The target is a GyrI-like domain-containing protein from Edaphocola.

Target sequence: MEPQVVMLEPIRIGGYSTQTSYLVNTLAQLWGRFMPQRKQIQLPADDNLYSVAVYPEDFFEGMQPGKLFERRAAVCMNEATVLLPDMEEWIIPGGLYAVFRHVGAHTDMRTIDYIFREWLPQNGFYALDARPHFEILGAKYKQGDPASEEDIYIPVRKK

Starting nanobody, numbered sequentially rather than by an antibody scheme: QVQLVESGGRLVQTGGSLRLSCAASGDTSSIIFMGWFRQAPGKEREFVAAIRTSDDSTYYADSVAGRFTISRDNAKNTVALQMNSLKPEDTAIYYCAALGPQRGPGDHNYWGQGTQVTVSS

Predicted complex (target, then binder):
Amino acid sequence: MEPQVVMLEPIRIGGYSTQTSYLVNTLAQLWGRFMPQRKQIQLPADDNLYSVAVYPEDFFEGMQPGKLFERRAAVCMNEATVLLPDMEEWIIPGGLYAVFRHVGAHTDMRTIDYIFREWLPQNGFYALDARPHFEILGAKYKQGDPASEEDIYIPVRKK
Amino acid sequence: QVQLVESGGRLVQTGGSLRLSCAASGDTSSIIFMGWFRQAPGKEREFVAAIRTSDDSTYYADSVAGRFTISRDNAKNTVALQMNSLKPEDTAIYYCAALGPQRGPGDHNYWGQGTQVTVSS
Repeated sequence: MEPQVVMLEPIRIGGYSTQTSYLVNTLAQLWGRFMPQRKQIQLPADDNLYSVAVYPEDFFEGMQPGKLFERRAAVCMNEATVLLPDMEEWIIPGGLYAVFRHVGAHTDMRTIDYIFREWLPQNGFYALDARPHFEILGAKYKQGDPASEEDIYIPVRKK
Repeated sequence: QVQLVESGGRLVQTGGSLRLSCAASGDTSSIIFMGWFRQAPGKEREFVAAIRTSDDSTYYADSVAGRFTISRDNAKNTVALQMNSLKPEDTAIYYCAALGPQRGPGDHNYWGQGTQVTVSS
């Protein structure tokens, strides 16, 4: 499994966010709030869902299980997009990303394990960068289905 | 899927010691922390201890720090909680947990059925 390393332009996104930790998982509440409301968003830039993880600067130094980080459930925006009044907007920064195609249910963690335990330590050219991590859930995404497909974007920098 | 089975809960006297064990099976390759939580009657489930699978760094709730020790045996795919200097307030159902990276929709945490620990005065 080799990623495609791409240079992305910044991506405008909008939706809801939550603070979470490995000890107190709030991700289900985030998506349960977002999914019904997303149907009211006018003219999103594409039909994809964006799942974003934003880590504090020192998160990966000593990875404390109670350390808070942010998750976002969002759609892509352009100039025509109208969010609900209580939604927030963000920019996913541009730059280099390693893109991995995941085939499997969300509970199938084999792709994530490959990225962090094998590819990042062994690739020789790229290191993890401090920008947000994200997944794009497209037309082939099927929650709970082993045939589901999604793209995982890992921010990288040249060593 | 990850399955977790706890053992070792029983009745002990105040000041005593007890060792809990948790056997993990299934695909544990994505699990970031293994740990223990507890729930006393009428209270919410609370964190007790965790061990990071990548380097075995350990973390403890303030209420148990210095008295409890979490450890992992990779050869047996088990995690253990050594509980010393037990107090009546340690009485609870103890749950083993496997905590994942929390990506995408859904919950990647796994829980055991629990084992009862009762500390008598």

All structures here are computed, and every binding outcome is a prediction from a modeled interface, not a measurement.

## Mutant 1

Q: What is the predicted binding consequence of R103P with G106K, both in the binder's CDR3?

A: Decline. R103 lies against the target's I112 and forms a salt bridge with E135. Proline has no charge to offer and touches target F116 instead. K106 gains a salt bridge to target E150, but the pose shifts and the binder's Q102 loses its hydrogen bonds to target T20 and S21. The starting design remains the reference.

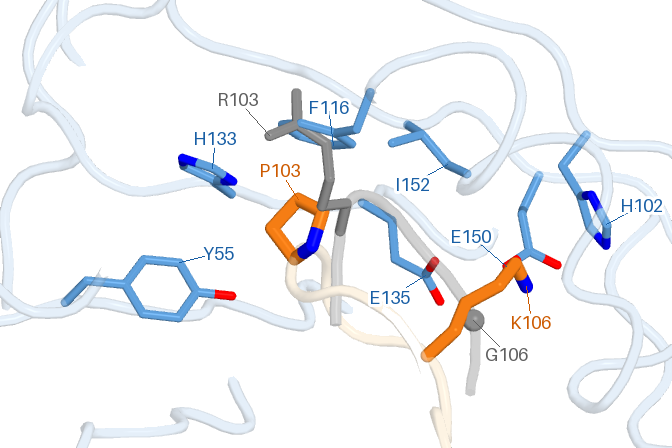
R103P and G106K near target F116, E135 and E150, with the old binder laid onto the new pose, old side chains gray, new ones orange and target residues blue. These views use one predicted model apiece and draw its polar contacts as dashes; the description keeps to bonds found in a majority of the models.

## Mutant 2

Q: What are the CDR1 changes D27Y and F33V likely to do to binding?

A: Likely diminish it. D27 only grazes the target's R110, whereas F33 rests on target Y22 and P65. A small valine may leave that surface uncovered, but the mutant has no reliable modeled pose, so the cause is uncertain. Neither change is kept.

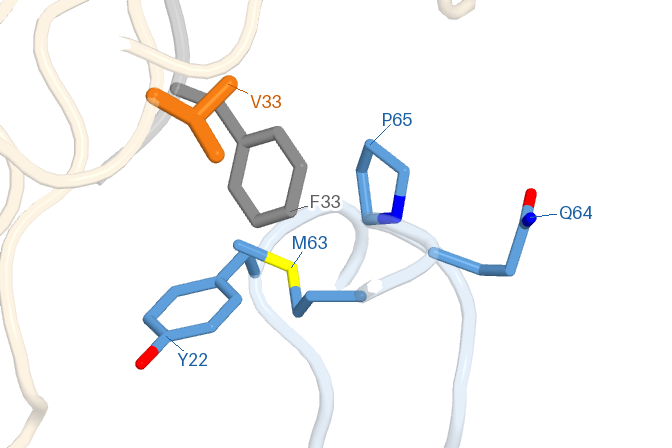
F33V with target Y22, M63, Q64 and P65.

## Mutant 3

Q: I can only afford mutants predicted to improve binding. Does D107V in CDR3 qualify?

A: It doesn't; predicted binding is about flat. The binder gives up D107's hydrogen bond to target N25, and the valine settles against target A28. Either that bond is worth little or the new contacts offset it. The reference keeps D107.

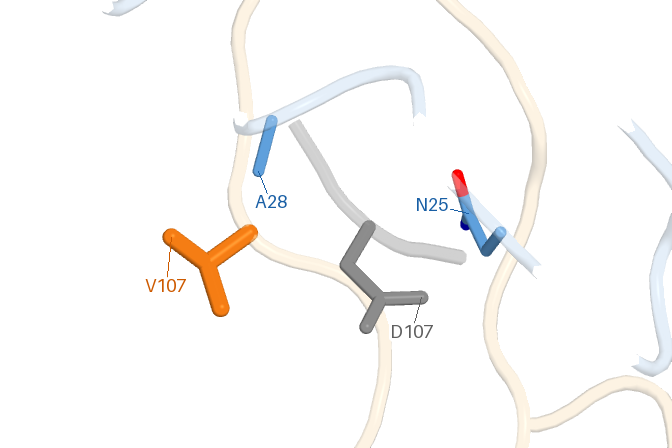
D107V beside target N25 and A28.

## Mutant 4

Q: What verdict describes the predicted effect on binding of S29Y in CDR1 with P101F in CDR3?

A: Improvement. S29 hardly reaches the target's D113 and R117, while tyrosine lies against target R110. P101 touches target M109, and phenylalanine extends that contact to I112 in the same helix. Both larger side chains plausibly bury more surface, though their shares cannot be separated. This mutant becomes the reference.

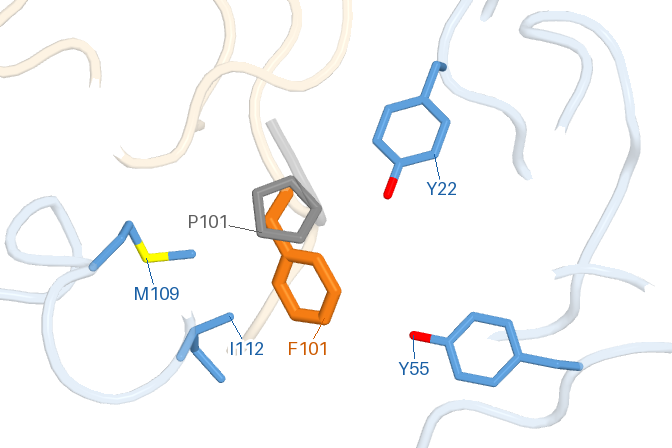
P101F with target Y22, Y55, M109 and I112.

## Mutant 5

Q: How are T53G in CDR2 and G104P in CDR3 likely to affect binding?

A: They likely weaken it. Position 53 makes no lasting target contact with either residue. G104 hydrogen-bonds through its backbone to target S51 and E135; proline, which lacks an amide hydrogen, instead presses against target W31, S51 and L137. Its binder neighbor P105 moves from W31 and L137 to target H106 and Q143. That exchange could be costly, or glycine could loosen CDR2. Both changes are dropped.

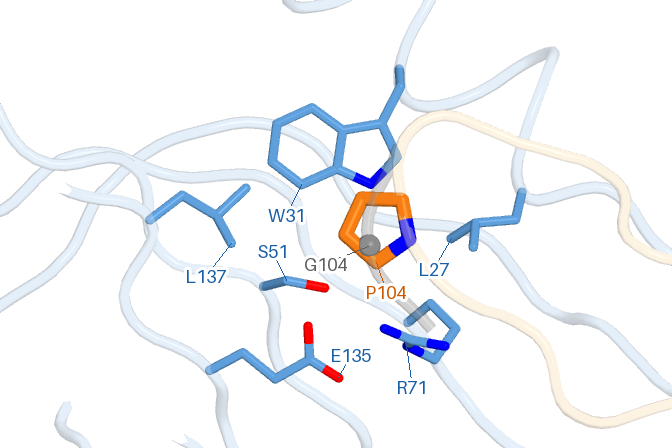
G104P among target W31, S51, E135 and L137.

## Mutant 6

Q: My budget covers only predicted gains in binding. Does Y59L in CDR2 with P105W in CDR3 qualify?

A: It doesn't; predicted binding goes down. Y59 covers the target's Q64 and P65, and leucine shifts to M63 and P65. Tryptophan retains P105's contacts with target W31, L137 and Y141, reaches M35 and L49, and hydrogen-bonds to Q143. The richer contacts do not explain the decline, which may reflect losing the tyrosine ring or proline's rigidity. The reference stands.

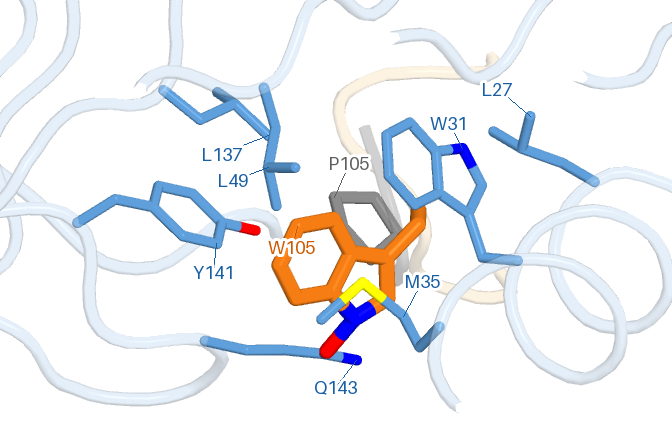
P105W surrounded by target W31, M35, L49, L137, Y141 and Q143.

## Mutant 7

Q: What is predicted for binding with Q102V and G104L in CDR3?

A: Decline. Q102 hydrogen-bonds to the target's T20 and the backbone of S21. Valine cannot make those bonds, although it adds contact with target Y22 and L27. L104 trades glycine's backbone bonds for contact with target H106 and E135, and the binder's P105 leaves target L137 and Y141. The added nonpolar surface seems not to repay these losses, and neither change is kept.

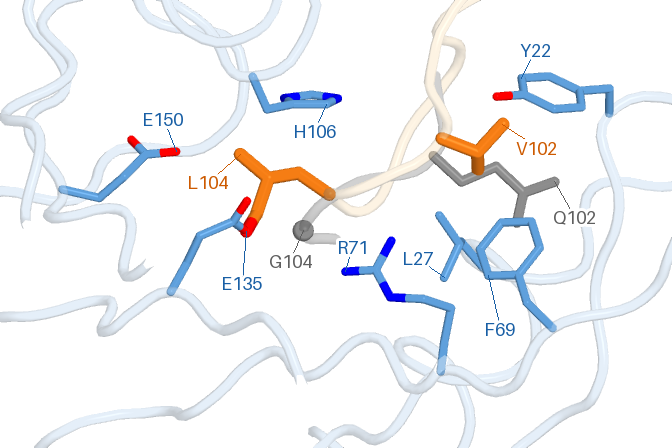
Q102V and G104L with target Y22, L27, F69, R71, H106 and E135.

## Mutant 8

Q: What are F101L and D107Y, both in CDR3, likely to do to binding?

A: Likely diminish it a great deal. Leucine keeps F101's contact with target I112 but loses M109. Tyrosine presses on target N25, which D107 only brushes in this reference, while the binder's Q102 loses both N25 and its hydrogen bond to target T20. Valine was tolerated at 107, so the bulkier ring may be crowding Q102, though F101L could also contribute. The reference is unchanged.

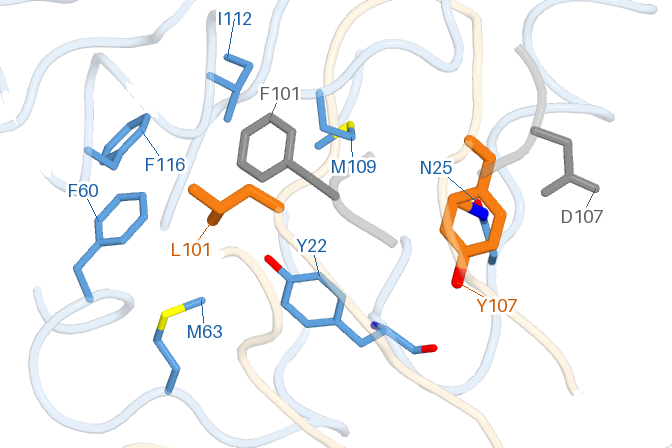
F101L and D107Y near target Y22, N25, M109 and I112.

## Mutant 9

Q: I can pay only for mutants expected to bind better. Does G100L in CDR3 qualify?

A: It qualifies; predicted binding goes up. G100 scarcely touches target Y22, whereas leucine meets target M109, a good nonpolar match. The binder's F101 moves from M109 to target F116, and CDR1 gains hydrogen bonds, from the Y29 backbone to target R117 and from S30 to target D113. This lone change appears to seat both loops better along the helix, and it joins the reference.

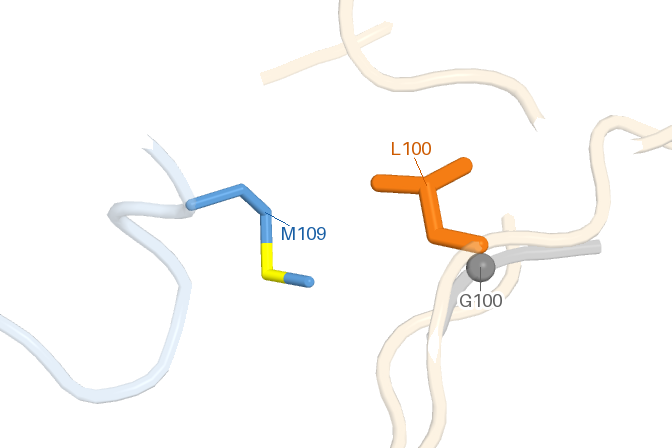
G100L next to target M109.

## Mutant 10

Q: Which word sums up the predicted binding consequence of I31V in CDR1 with G104P in CDR3?

A: Improvement. Position 31 only skims target R117 before and after. Proline gives up G104's backbone hydrogen bond to target E135 and nestles against W31, S51, E135 and L137, where its ring may both fill space and stiffen the loop. G104P also appeared in the weaker mutant 5, but with T53G and without L100, so its partner or its surroundings evidently matter. Both changes enter the reference.

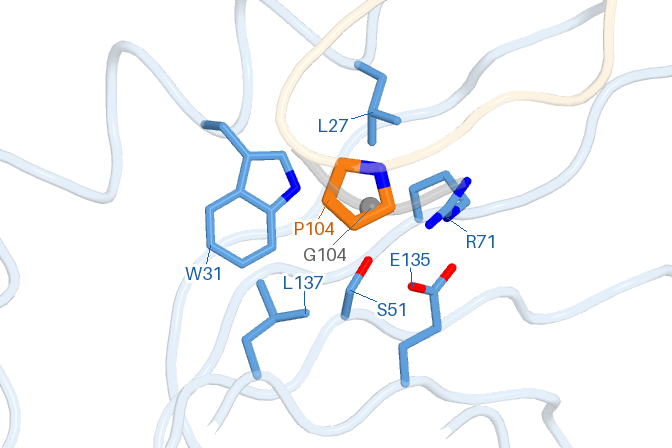
G104P with target W31, S51, E135 and L137.

## Mutant 11

Q: What is the likely effect on binding of Y59N in CDR2 with L99I in CDR3?

A: It likely falls. Position 99 touches target Y22 with either side chain. N59 hydrogen-bonds to the backbone of target M63 and keeps P65, but loses Q64. The new bond may be a poor substitute for a broad ring, though isoleucine's branching could also disturb CDR3. Neither change is carried forward.

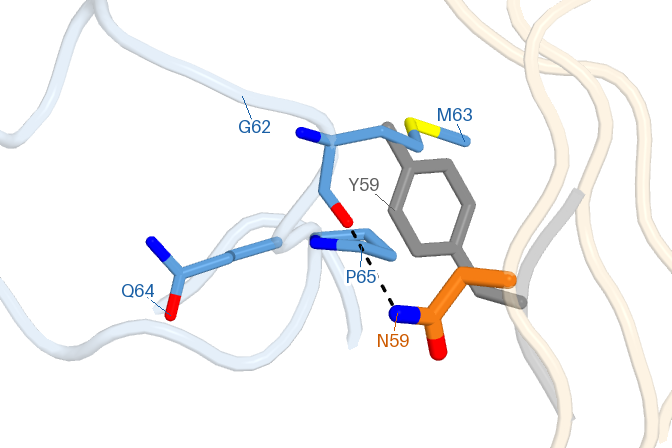
Y59N beside target G62, M63, Q64 and P65.

## Mutant 12

Q: With funds only for predicted gains in binding, does Y59Q in CDR2 make the cut?

A: It doesn't; predicted binding drops. Glutamine retains target P65 but not Q64, and the binder's R52 loses its hydrogen bond to the backbone of target G62. Here position 59 changes alone. Together with the leucine and asparagine mutants, this suggests that the target loop prefers an aromatic face, which stacks well on proline. Y59 stays.

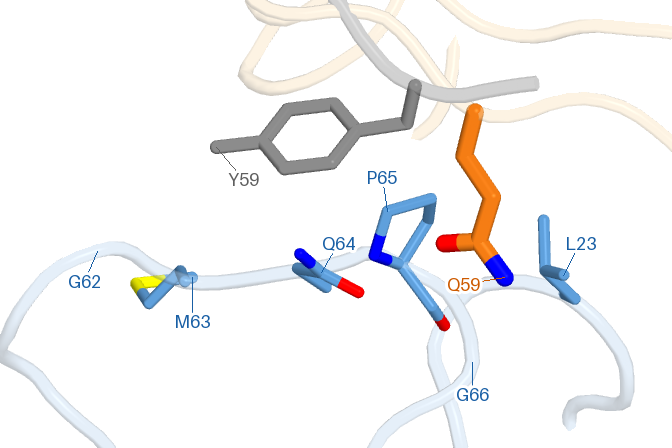
Y59Q near target G62, M63, Q64 and P65.

## Mutant 13

Q: What effect is F101P in CDR3 predicted to have on binding?

A: None. Restoring the original proline exchanges contact with target F116 for M109 while keeping I112. With L100 and P104 present, the aromatic ring seems dispensable, which cautions against crediting it alone for mutant 4. The reference retains F101.

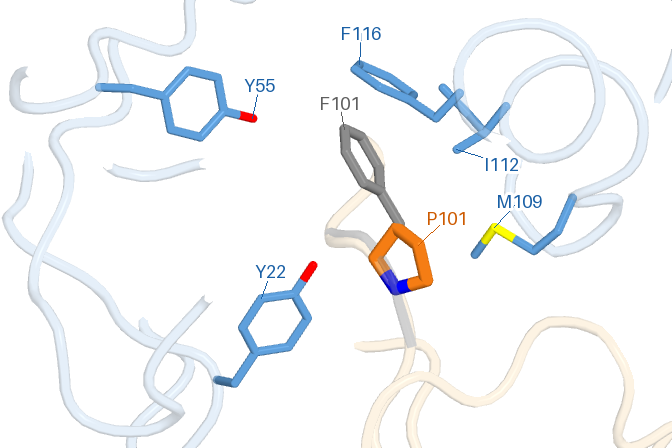
F101P with target M109, I112 and F116.

## Mutant 14

Q: What is D107G in CDR3 likely to do to binding?

A: Likely nothing. Aspartate and glycine alike sit at the fringe of target N25 and A28. The binder's H108 loses its hydrogen bond to the backbone of target T107 and its contact with M109, at no evident cost. As with valine, the result suggests that the acid contributes little. The reference is unchanged.

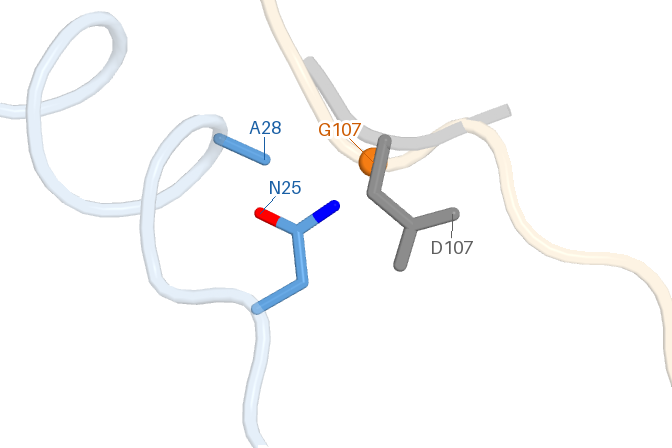
D107G near target N25 and A28.

## Mutant 15

Q: I only have budget for predicted improvements in binding. Does Q102E with P105L, both in CDR3, qualify?

A: It doesn't; predicted binding falls sharply. Glutamate gains a salt bridge with target R71 but loses Q102's hydrogen bonds to T20, S21 and the R71 backbone. Its side chain, unlike glutamine's, cannot donate a hydrogen bond. L105 keeps target W31 and swaps H106 and Q143 for L137 and Y141, while the binder's P104 loses W31. Broken polar contacts and a looser loop could both be responsible. Both changes are dropped.

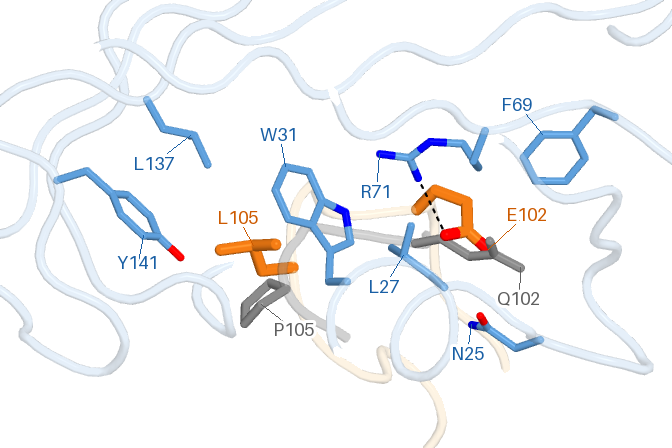
Q102E and P105L with target N25, W31, F69, R71, L137 and Y141.

## Mutant 16

Q: What verdict describes the predicted effect of V31L in CDR1 on binding?

A: None. Leucine, like valine and isoleucine, makes only glancing contact with target R117. That indifference hints that G104P mattered more than I31V in mutant 10, although it was never tested alone. V31 stays.

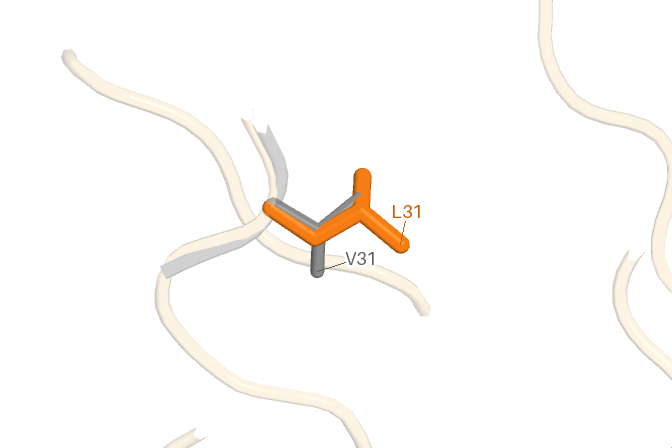
V31L, with no target residue close enough to be drawn.

## What the target wants

The best design is mutant 10, carrying S29Y, I31V, G100L, P101F and G104P. Its modeled interface is confident, and it is predicted to bind far better than the start.

Final sequence: QVQLVESGGRLVQTGGSLRLSCAASGDTYSVIFMGWFRQAPGKEREFVAAIRTSDDSTYYADSVAGRFTISRDNAKNTVALQMNSLKPEDTAIYYCAALLFQRPPGDHNYWGQGTQVTVSS

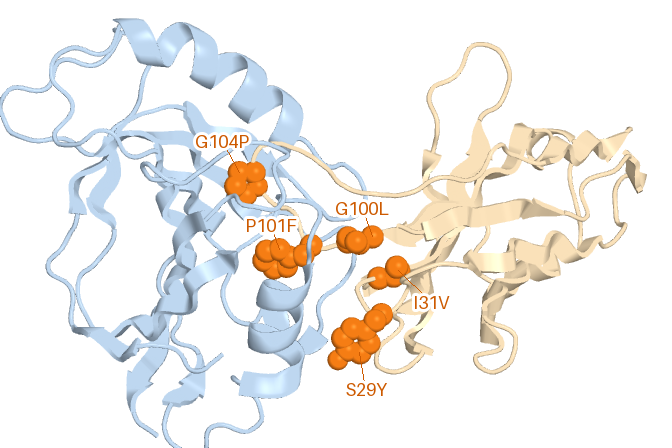
The final complex, with the target pale blue, the binder pale orange and side chains that differ from the start as orange spheres.

The predictions favor nonpolar cover for the target's M109, I112 and F116. The clearest gain is leucine at binder position 100, with phenylalanine or proline serving at 101. The binder's Y29 and S30 meet D113 and R117 along the same helix.

Further along CDR3, they favor glutamine at 102 to hydrogen-bond with target T20 and S21, arginine at 103 to pair with target E135 and E150, and compact prolines at 104 and 105 against target W31. These preferences are less certain because they come from paired changes.

Elsewhere, the models favor aromatic rings: the binder's Y59 on target Q64 and P65, F33 on target Y22 and P65, and the unvaried framework residues F37 and F47 on target L23. Binder positions 31 and 107 offer little predicted gain. The predictions argue against shrinking Y59, replacing Q102, R103 or P105, and combining a bulky ring at 107 with leucine at 101, even when such changes bring new contacts.